The target is a bacterial protein with a cupin domain, a fold built around a small beta barrel. The site addressed here is a patch of its strands together with the neighbouring loops, and the binder is a helical miniprotein of 77 residues. All the structures and outcomes that follow were computed, and none was measured in an experiment.

Target sequence: MRVTRFYTTAQGGSAFDDVDIPVSIVSPDAWGNELRTSESFASPAVRVFEAPVGAFQDWHNAPRRQLCIMMQGIWEIGTTDGQKRRWEPGEPFLPDDVDGKGHTSEVIEGPVRMVFVPLPDDLDLEAWRAGGGKATDE

Starting binder: MKRVSNDDLFDRLARLSDDFPPDDKKVFLRNLRSTIRFLAKESGSTDGYISEEVADDARRRMAITWQFLAPAGATLQ

Predicted structure:
Amino acid sequence: MRVTRFYTTAQGGSAFDDVDIPVSIVSPDAWGNELRTSESFASPAVRVFEAPVGAFQDWHNAPRRQLCIMMQGIWEIGTTDGQKRRWEPGEPFLPDDVDGKGHTSEVIEGPVRMVFVPLPDDLDLEAWRAGGGKATDE
Amino acid sequence: MKRVSNDDLFDRLARLSDDFPPDDKKVFLRNLRSTIRFLAKESGSTDGYISEEVADDARRRMAITWQFLAPAGATLQ
Repeated sequence: MRVTRFYTTAQGGSAFDDVDIPVSIVSPDAWGNELRTSESFASPAVRVFEAPVGAFQDWHNAPRRQLCIMMQGIWEIGTTDGQKRRWEPGEPFLPDDVDGKGHTSEVIEGPVRMVFVPLPDDLDLEAWRAGGGKATDE
Repeated sequence: MKRVSNDDLFDRLARLSDDFPPDDKKVFLRNLRSTIRFLAKESGSTDGYISEEVADDARRRMAITWQFLAPAGATLQ
């Protein structure tokens, strides 16, 4: 499953990249469906988040590495390299900029609702980077 | 202009996590330390003190982190 991540660059800024969560465990069920799963990830706490129309958060960090799933509205993230990306209902993204300058957040179409699913701190996200996922110089 | 000690700012903002579960408190304190270090570096501070404007930036950033980590029924002071 392809997920856009934003992370802290070597220079202390932020940038986007893509990671692929493996959904490669194939198990037939009792009804003949071919189901696919990821490995299981522990999550210490699940949290629902809501932001009102017109909400804006200036430069800040992700509090922890987490999978965020859009349920309602349009949410925009900006990184220090001037890139911006938007997410709509049903789309996941992965905040990982737990230090450095951080990112901006904005409600483009509100209210926004999303689910935060913290991931294990020891999970190796670099193993999920597409195409040998080396950061460019920034 | 009034200057703020990095250590005093850390100690004051760390108290916002006193009632957090241990794992959330660890996350909050890590984020707080990184925030003060980053903002001090960006402002050119090398003597362990920052301006009140830079300290206010740290307070705003930590208010966002607090909202994501605070236990049910907690209020920001």

In the starting model, the binder's second helix placed Asp24 and Val27 against target Arg64, and Phe38 against target Gly100 and Lys101. From the third helix, Arg61, Ile64, Thr65, Phe68 and Leu69 lined the target loop running from Gln57 to Pro63, while the backbones of Phe68 and Ala70 hydrogen-bonded to target Arg47. Each step made one or two replacements in the best design so far, called the template, and was judged against it.

The first step was R61H, and the modelled interface deteriorated. Binder Arg61 had lain against target Trp59 and His60 and hydrogen-bonded to the backbones of Trp59 and Lys101. The histidine variant could not be placed reliably, so its contacts are unknown, but a short ring probably cannot match arginine's reach.

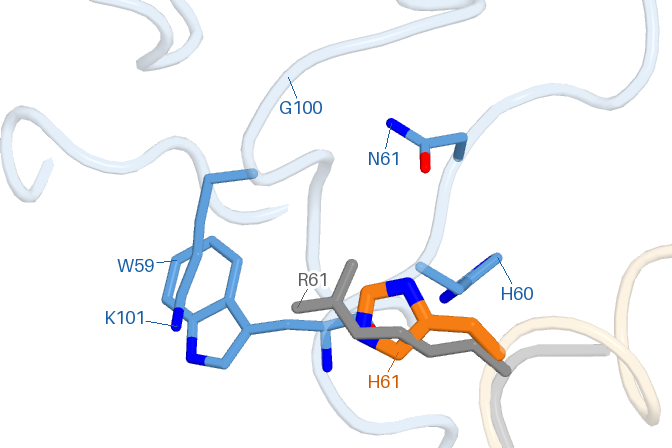
R61H, with the old side chain in gray, the new one in orange, and target residues including Trp59, His60 and Lys101 in blue. In every panel, a dashed line is a polar contact in that particular model; the discussion ignores those that don't recur across predictions.

F68L+L69Y, in the third helix, left predicted binding about the same. Leu68 kept the backbone bond to target Arg47 and the contacts with Phe49 and Pro63 but no longer reached Phe116, while Tyr69 touched Arg47 as well as Pro63. Among other rearrangements, the salt bridge to target Arg64 passed from binder Asp24 to Asp23. Gains and losses may have cancelled, and the template was unchanged.

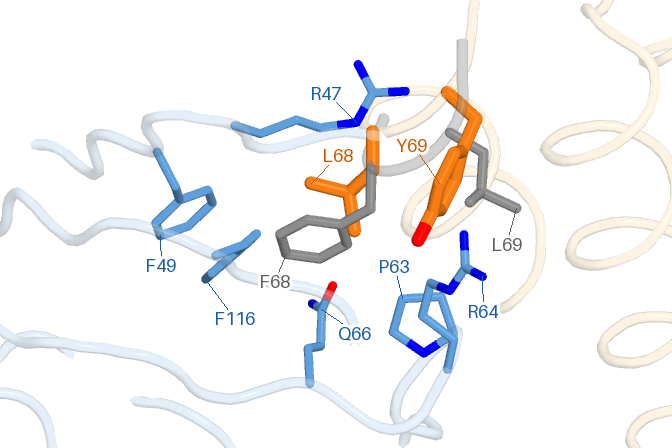
F68L+L69Y beside target Arg47, Phe49, Pro63 and Phe116.

Next came F38Y+R61K, which was predicted to diminish binding. It added a hydroxyl to the ring resting on target Gly100 and Lys101, and exchanged arginine's guanidinium group for a single amine. No trustworthy pose emerged, and the two effects cannot be separated. Taken with R61H, however, the result suggests that binder position 61 needs more than a positive charge.

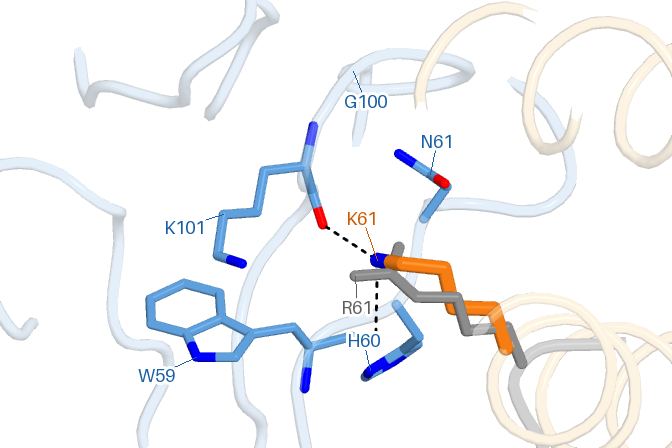
R61K with target Trp59, His60, Asn61, Gly100 and Lys101.

With S34R, in the second helix, the modelled interface improved. Serine had only grazed target Asp99, whereas arginine lay against both Val98 and Asp99. Its length probably let it span the gap to this loop, and its charge may suit the nearby acid, although no salt bridge appeared. Binder Arg61 lost its bond to the target's Trp59 backbone and Thr65 loosened from target Pro63, but the variant still became the template.

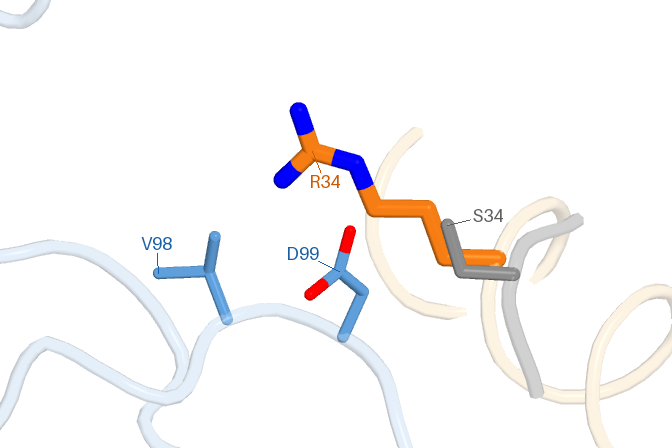
S34R next to target Val98 and Asp99.

I64V made no appreciable difference to the prediction. Binder Ile64 had touched target Gln57 and His60, and valine, one carbon smaller, retained only His60. The Gln57 contact therefore seemed to contribute little. The template kept its isoleucine.

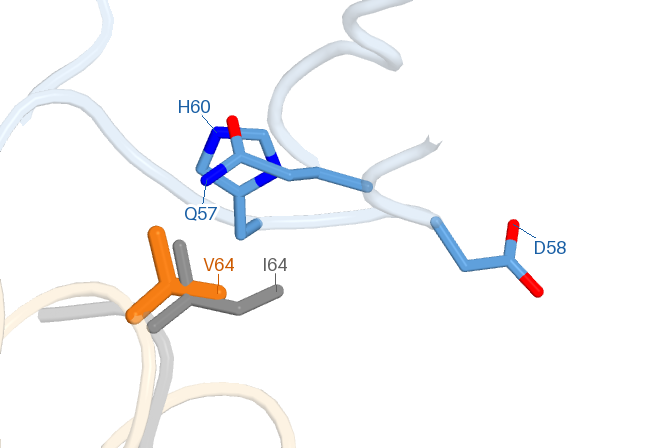
I64V with target Gln57, Asp58 and His60.

The modelled interface deteriorated with E42L+A70R. In the template, Glu42 of the second helix formed a salt bridge with target Lys101, which an uncharged leucine could not do. In the loop after the third helix, Arg70 lost the backbone bond that alanine had made to target Arg47 and merely brushed that residue. Either loss could account for the outcome, and both replacements were dropped.

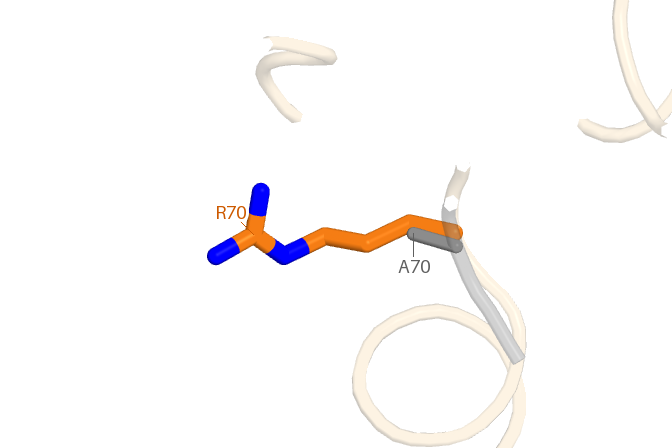
A70R, with no target residue near enough to be drawn.

F68Q was predicted to boost binding. Glutamine gave up the phenyl ring's contact with target Phe49, but it stayed against Pro63 and Phe116, preserved the backbone bond to Arg47 and added a hydrogen bond to Gln66. This largely hydrophobic patch thus includes a polar partner, and an amide able to pair with it was apparently worth more than the extra ring contact. Gln68 joined the template.

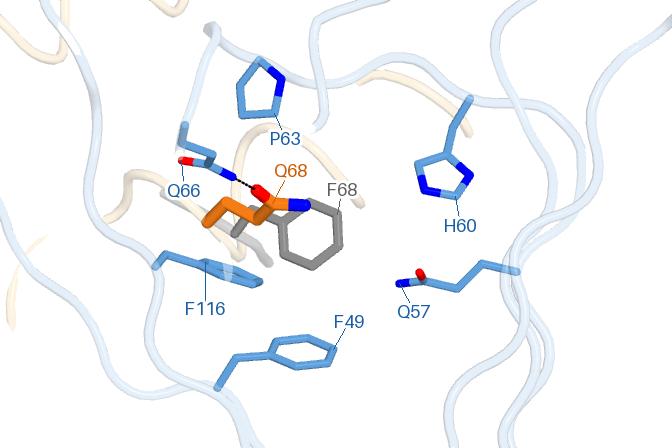
F68Q among target Phe49, Pro63, Gln66 and Phe116.

After D24S+I64A, predicted binding was essentially level. Serine could not sustain the salt bridge to target Arg64, but binder Asp23 took it over, which may have masked the loss. Ala64, like valine before it, held on to target His60 and let go of Gln57. The pair was not carried forward.

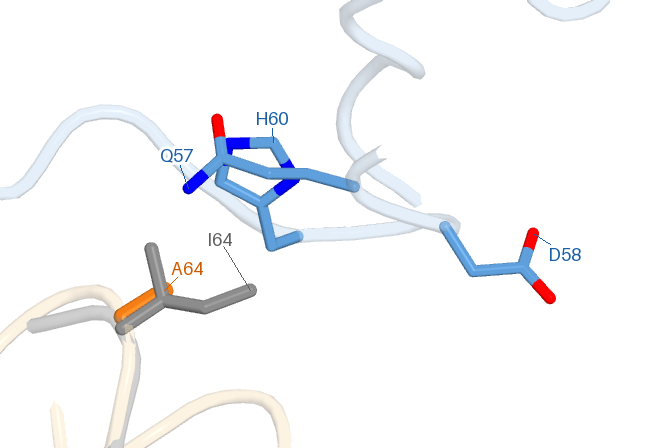
I64A alongside target Gln57, Asp58 and His60.

R30L+L69K caused the modelled interface to deteriorate. Binder Arg30, in the second helix, had formed a salt bridge with target Asp121, and the backbone of Leu69 had bonded to target Arg47. Neither new residue made a lasting contact. The whole binder shifted, picking up some contacts elsewhere but losing the bond from Arg61 to target Asn61 and the hold of Gln68 on target Arg47 and Pro63. The missing salt bridge, a lysine placed near positive Arg47, or both could have been responsible, and the template stayed as it was.

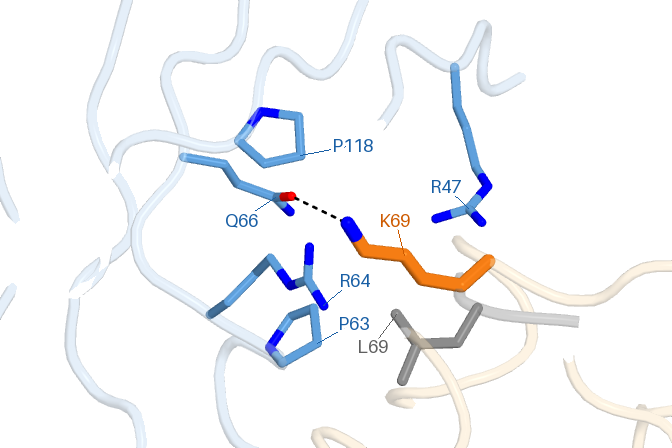
L69K with target residues including Arg47, Pro63 and Arg64.

The charge reversal E42K was predicted to diminish binding. It removed the salt bridge to target Lys101, and the new lysine found no stable partner. Leucine had forfeited the same bridge, but this time the position changed alone, giving firmer grounds to think that the acid mattered. Glu42 remained.

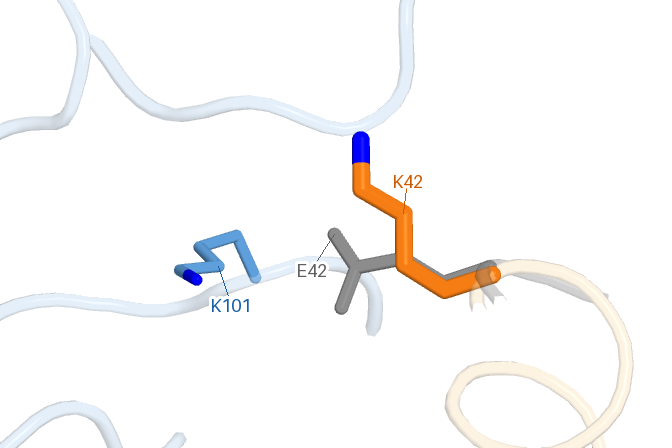
E42K and target Lys101.

D7E left the modelled interface neither better nor worse. Position 7 lies in the binder's first helix, where neither acid had a persistent contact with the target, so the extra methylene had little to act on. It was not adopted.

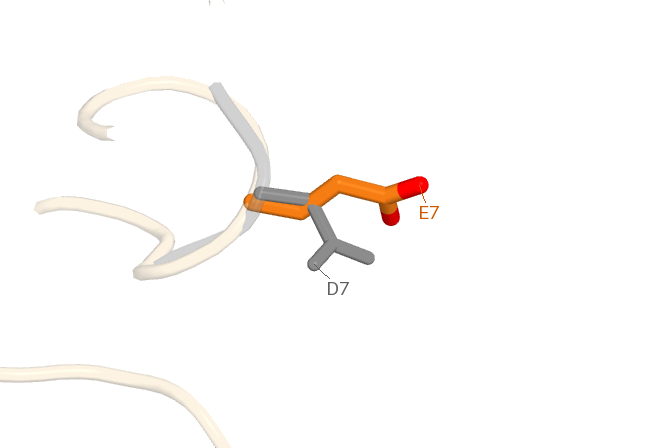
D7E, with no target residue within drawing distance.

With D24K, the modelled interface deteriorated. The salt bridge to target Arg64 disappeared, and the lysine ended up close to another positive residue, target Arg47. Unlike in the serine variant, binder Asp23 did not step in. Lost attraction combined with new repulsion is the likely explanation, and the replacement was discarded.

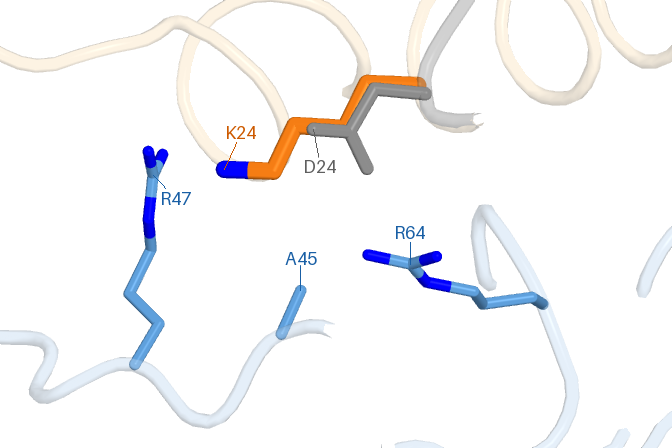
D24K near target Ala45, Arg47 and Arg64.

A70E was predicted to diminish binding as well. An acid might seem a natural match for target Arg47, yet glutamate made no sustained contact and the backbone bond to that arginine was lost. New contacts between binder Asn31 and target Pro63 did not make up for it. Since arginine at position 70 had also lost the bond, this spot may suit a small residue better than a long one of either charge. Alanine stayed.

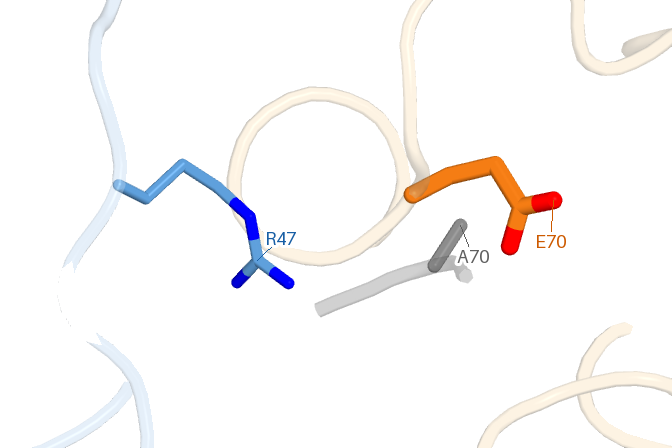
A70E and target Arg47.

D24E+T65I improved the modelled interface. Glu24 maintained the salt bridge to target Arg64 with a longer side chain. In the third helix, Ile65 settled against target Pro63, which threonine had only skimmed, and binder Asn31 also came to rest on that proline and bonded to its backbone. A hydrocarbon side chain is a plausible match for proline's nonpolar ring, but neither replacement was tested alone, so neither can take the credit. Both entered the template.

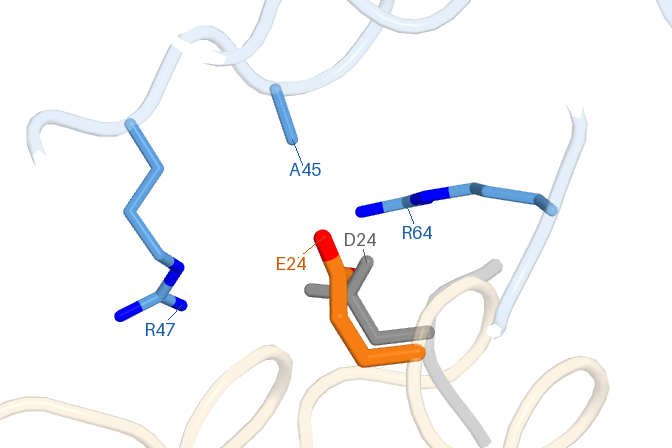
D24E with target Ala45, Arg47 and Arg64.

Predicted binding held steady with S43A+I64V. Position 43, in the binder's second helix, had no regular contact with the target as either serine or alanine. Valine again kept target His60 and lost Gln57 at no evident cost. The template was left alone.

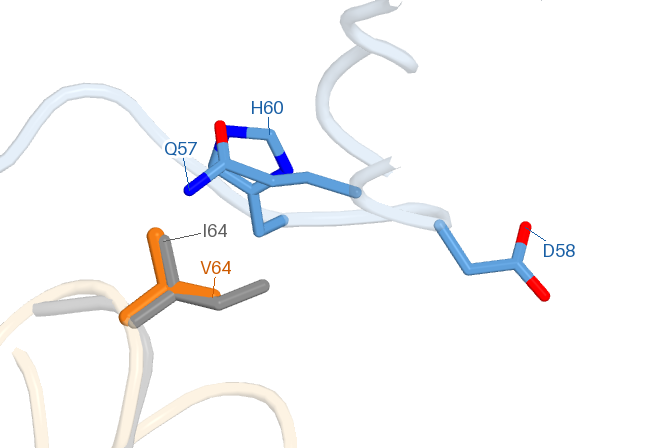
I64V beside target Gln57, Asp58 and His60.

N31S+Q67I was predicted to boost binding. In the second helix, Ser31 preserved the hydrogen bond to the backbone of target Pro63 without pressing on that residue as asparagine had. In the third, Ile67 made only glancing contact with target Arg47 and Phe49, where glutamine had just brushed Arg47. These small differences do not explain the gain or show which replacement produced it. Both were kept.

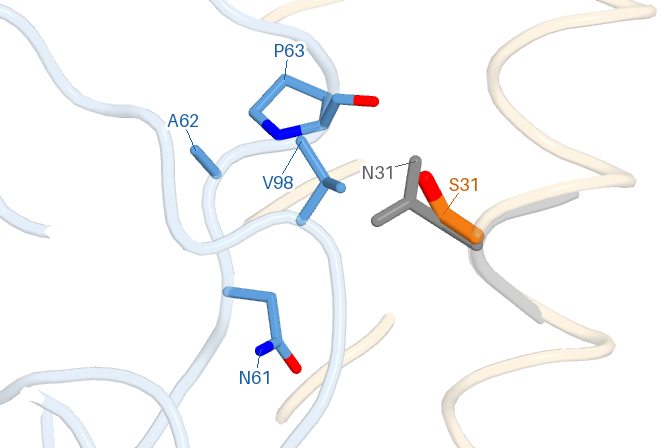
N31S with target Asn61, Ala62, Pro63 and Val98.

The best design overall therefore carried D24E+N31S+S34R+T65I+Q67I+F68Q. It ranked far above the start in predicted binding, and its interface was modelled with confidence.

Final binder: MKRVSNDDLFDRLARLSDDFPPDEKKVFLRSLRRTIRFLAKESGSTDGYISEEVADDARRRMAIIWIQLAPAGATLQ

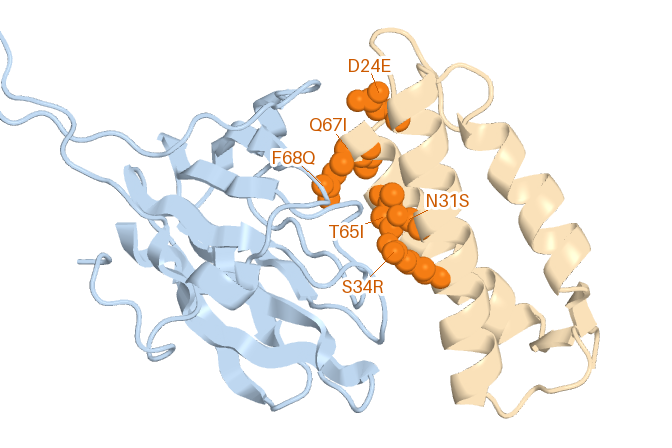
The whole final complex, with the target in pale blue, the binder in pale orange and the side chains that differ from the start as orange spheres.

For this target, the predictions favor a second helix whose charges complement the site: acids at binder positions 24 and 42 for target Arg64 and Lys101, and arginine at 34 to reach Val98 and Asp99. Arginine at 30, paired with target Asp121, also looks useful, though it was never changed alone. In the best model, binder Val27 and Phe38 supplied nonpolar contacts along this helix, and a small polar residue at 31 bonded to the target's Pro63 backbone.

On the third helix, they favor arginine at 61 to engage the target's Trp59 to Asn61 stretch and Lys101 backbone, nonpolar side chains at 65 and 69 around target Pro63, and glutamine at 68 to pair with target Gln66. Position 64 tolerated smaller nonpolar residues. The binder backbone from 68 to 70 should stay free to bond with target Arg47, with alanine preferred at 70. The changes to avoid, by these predictions, are shortening Arg61, putting a positive charge at 24 or 42, and placing a long charged side chain at 70 or, less certainly, at 69.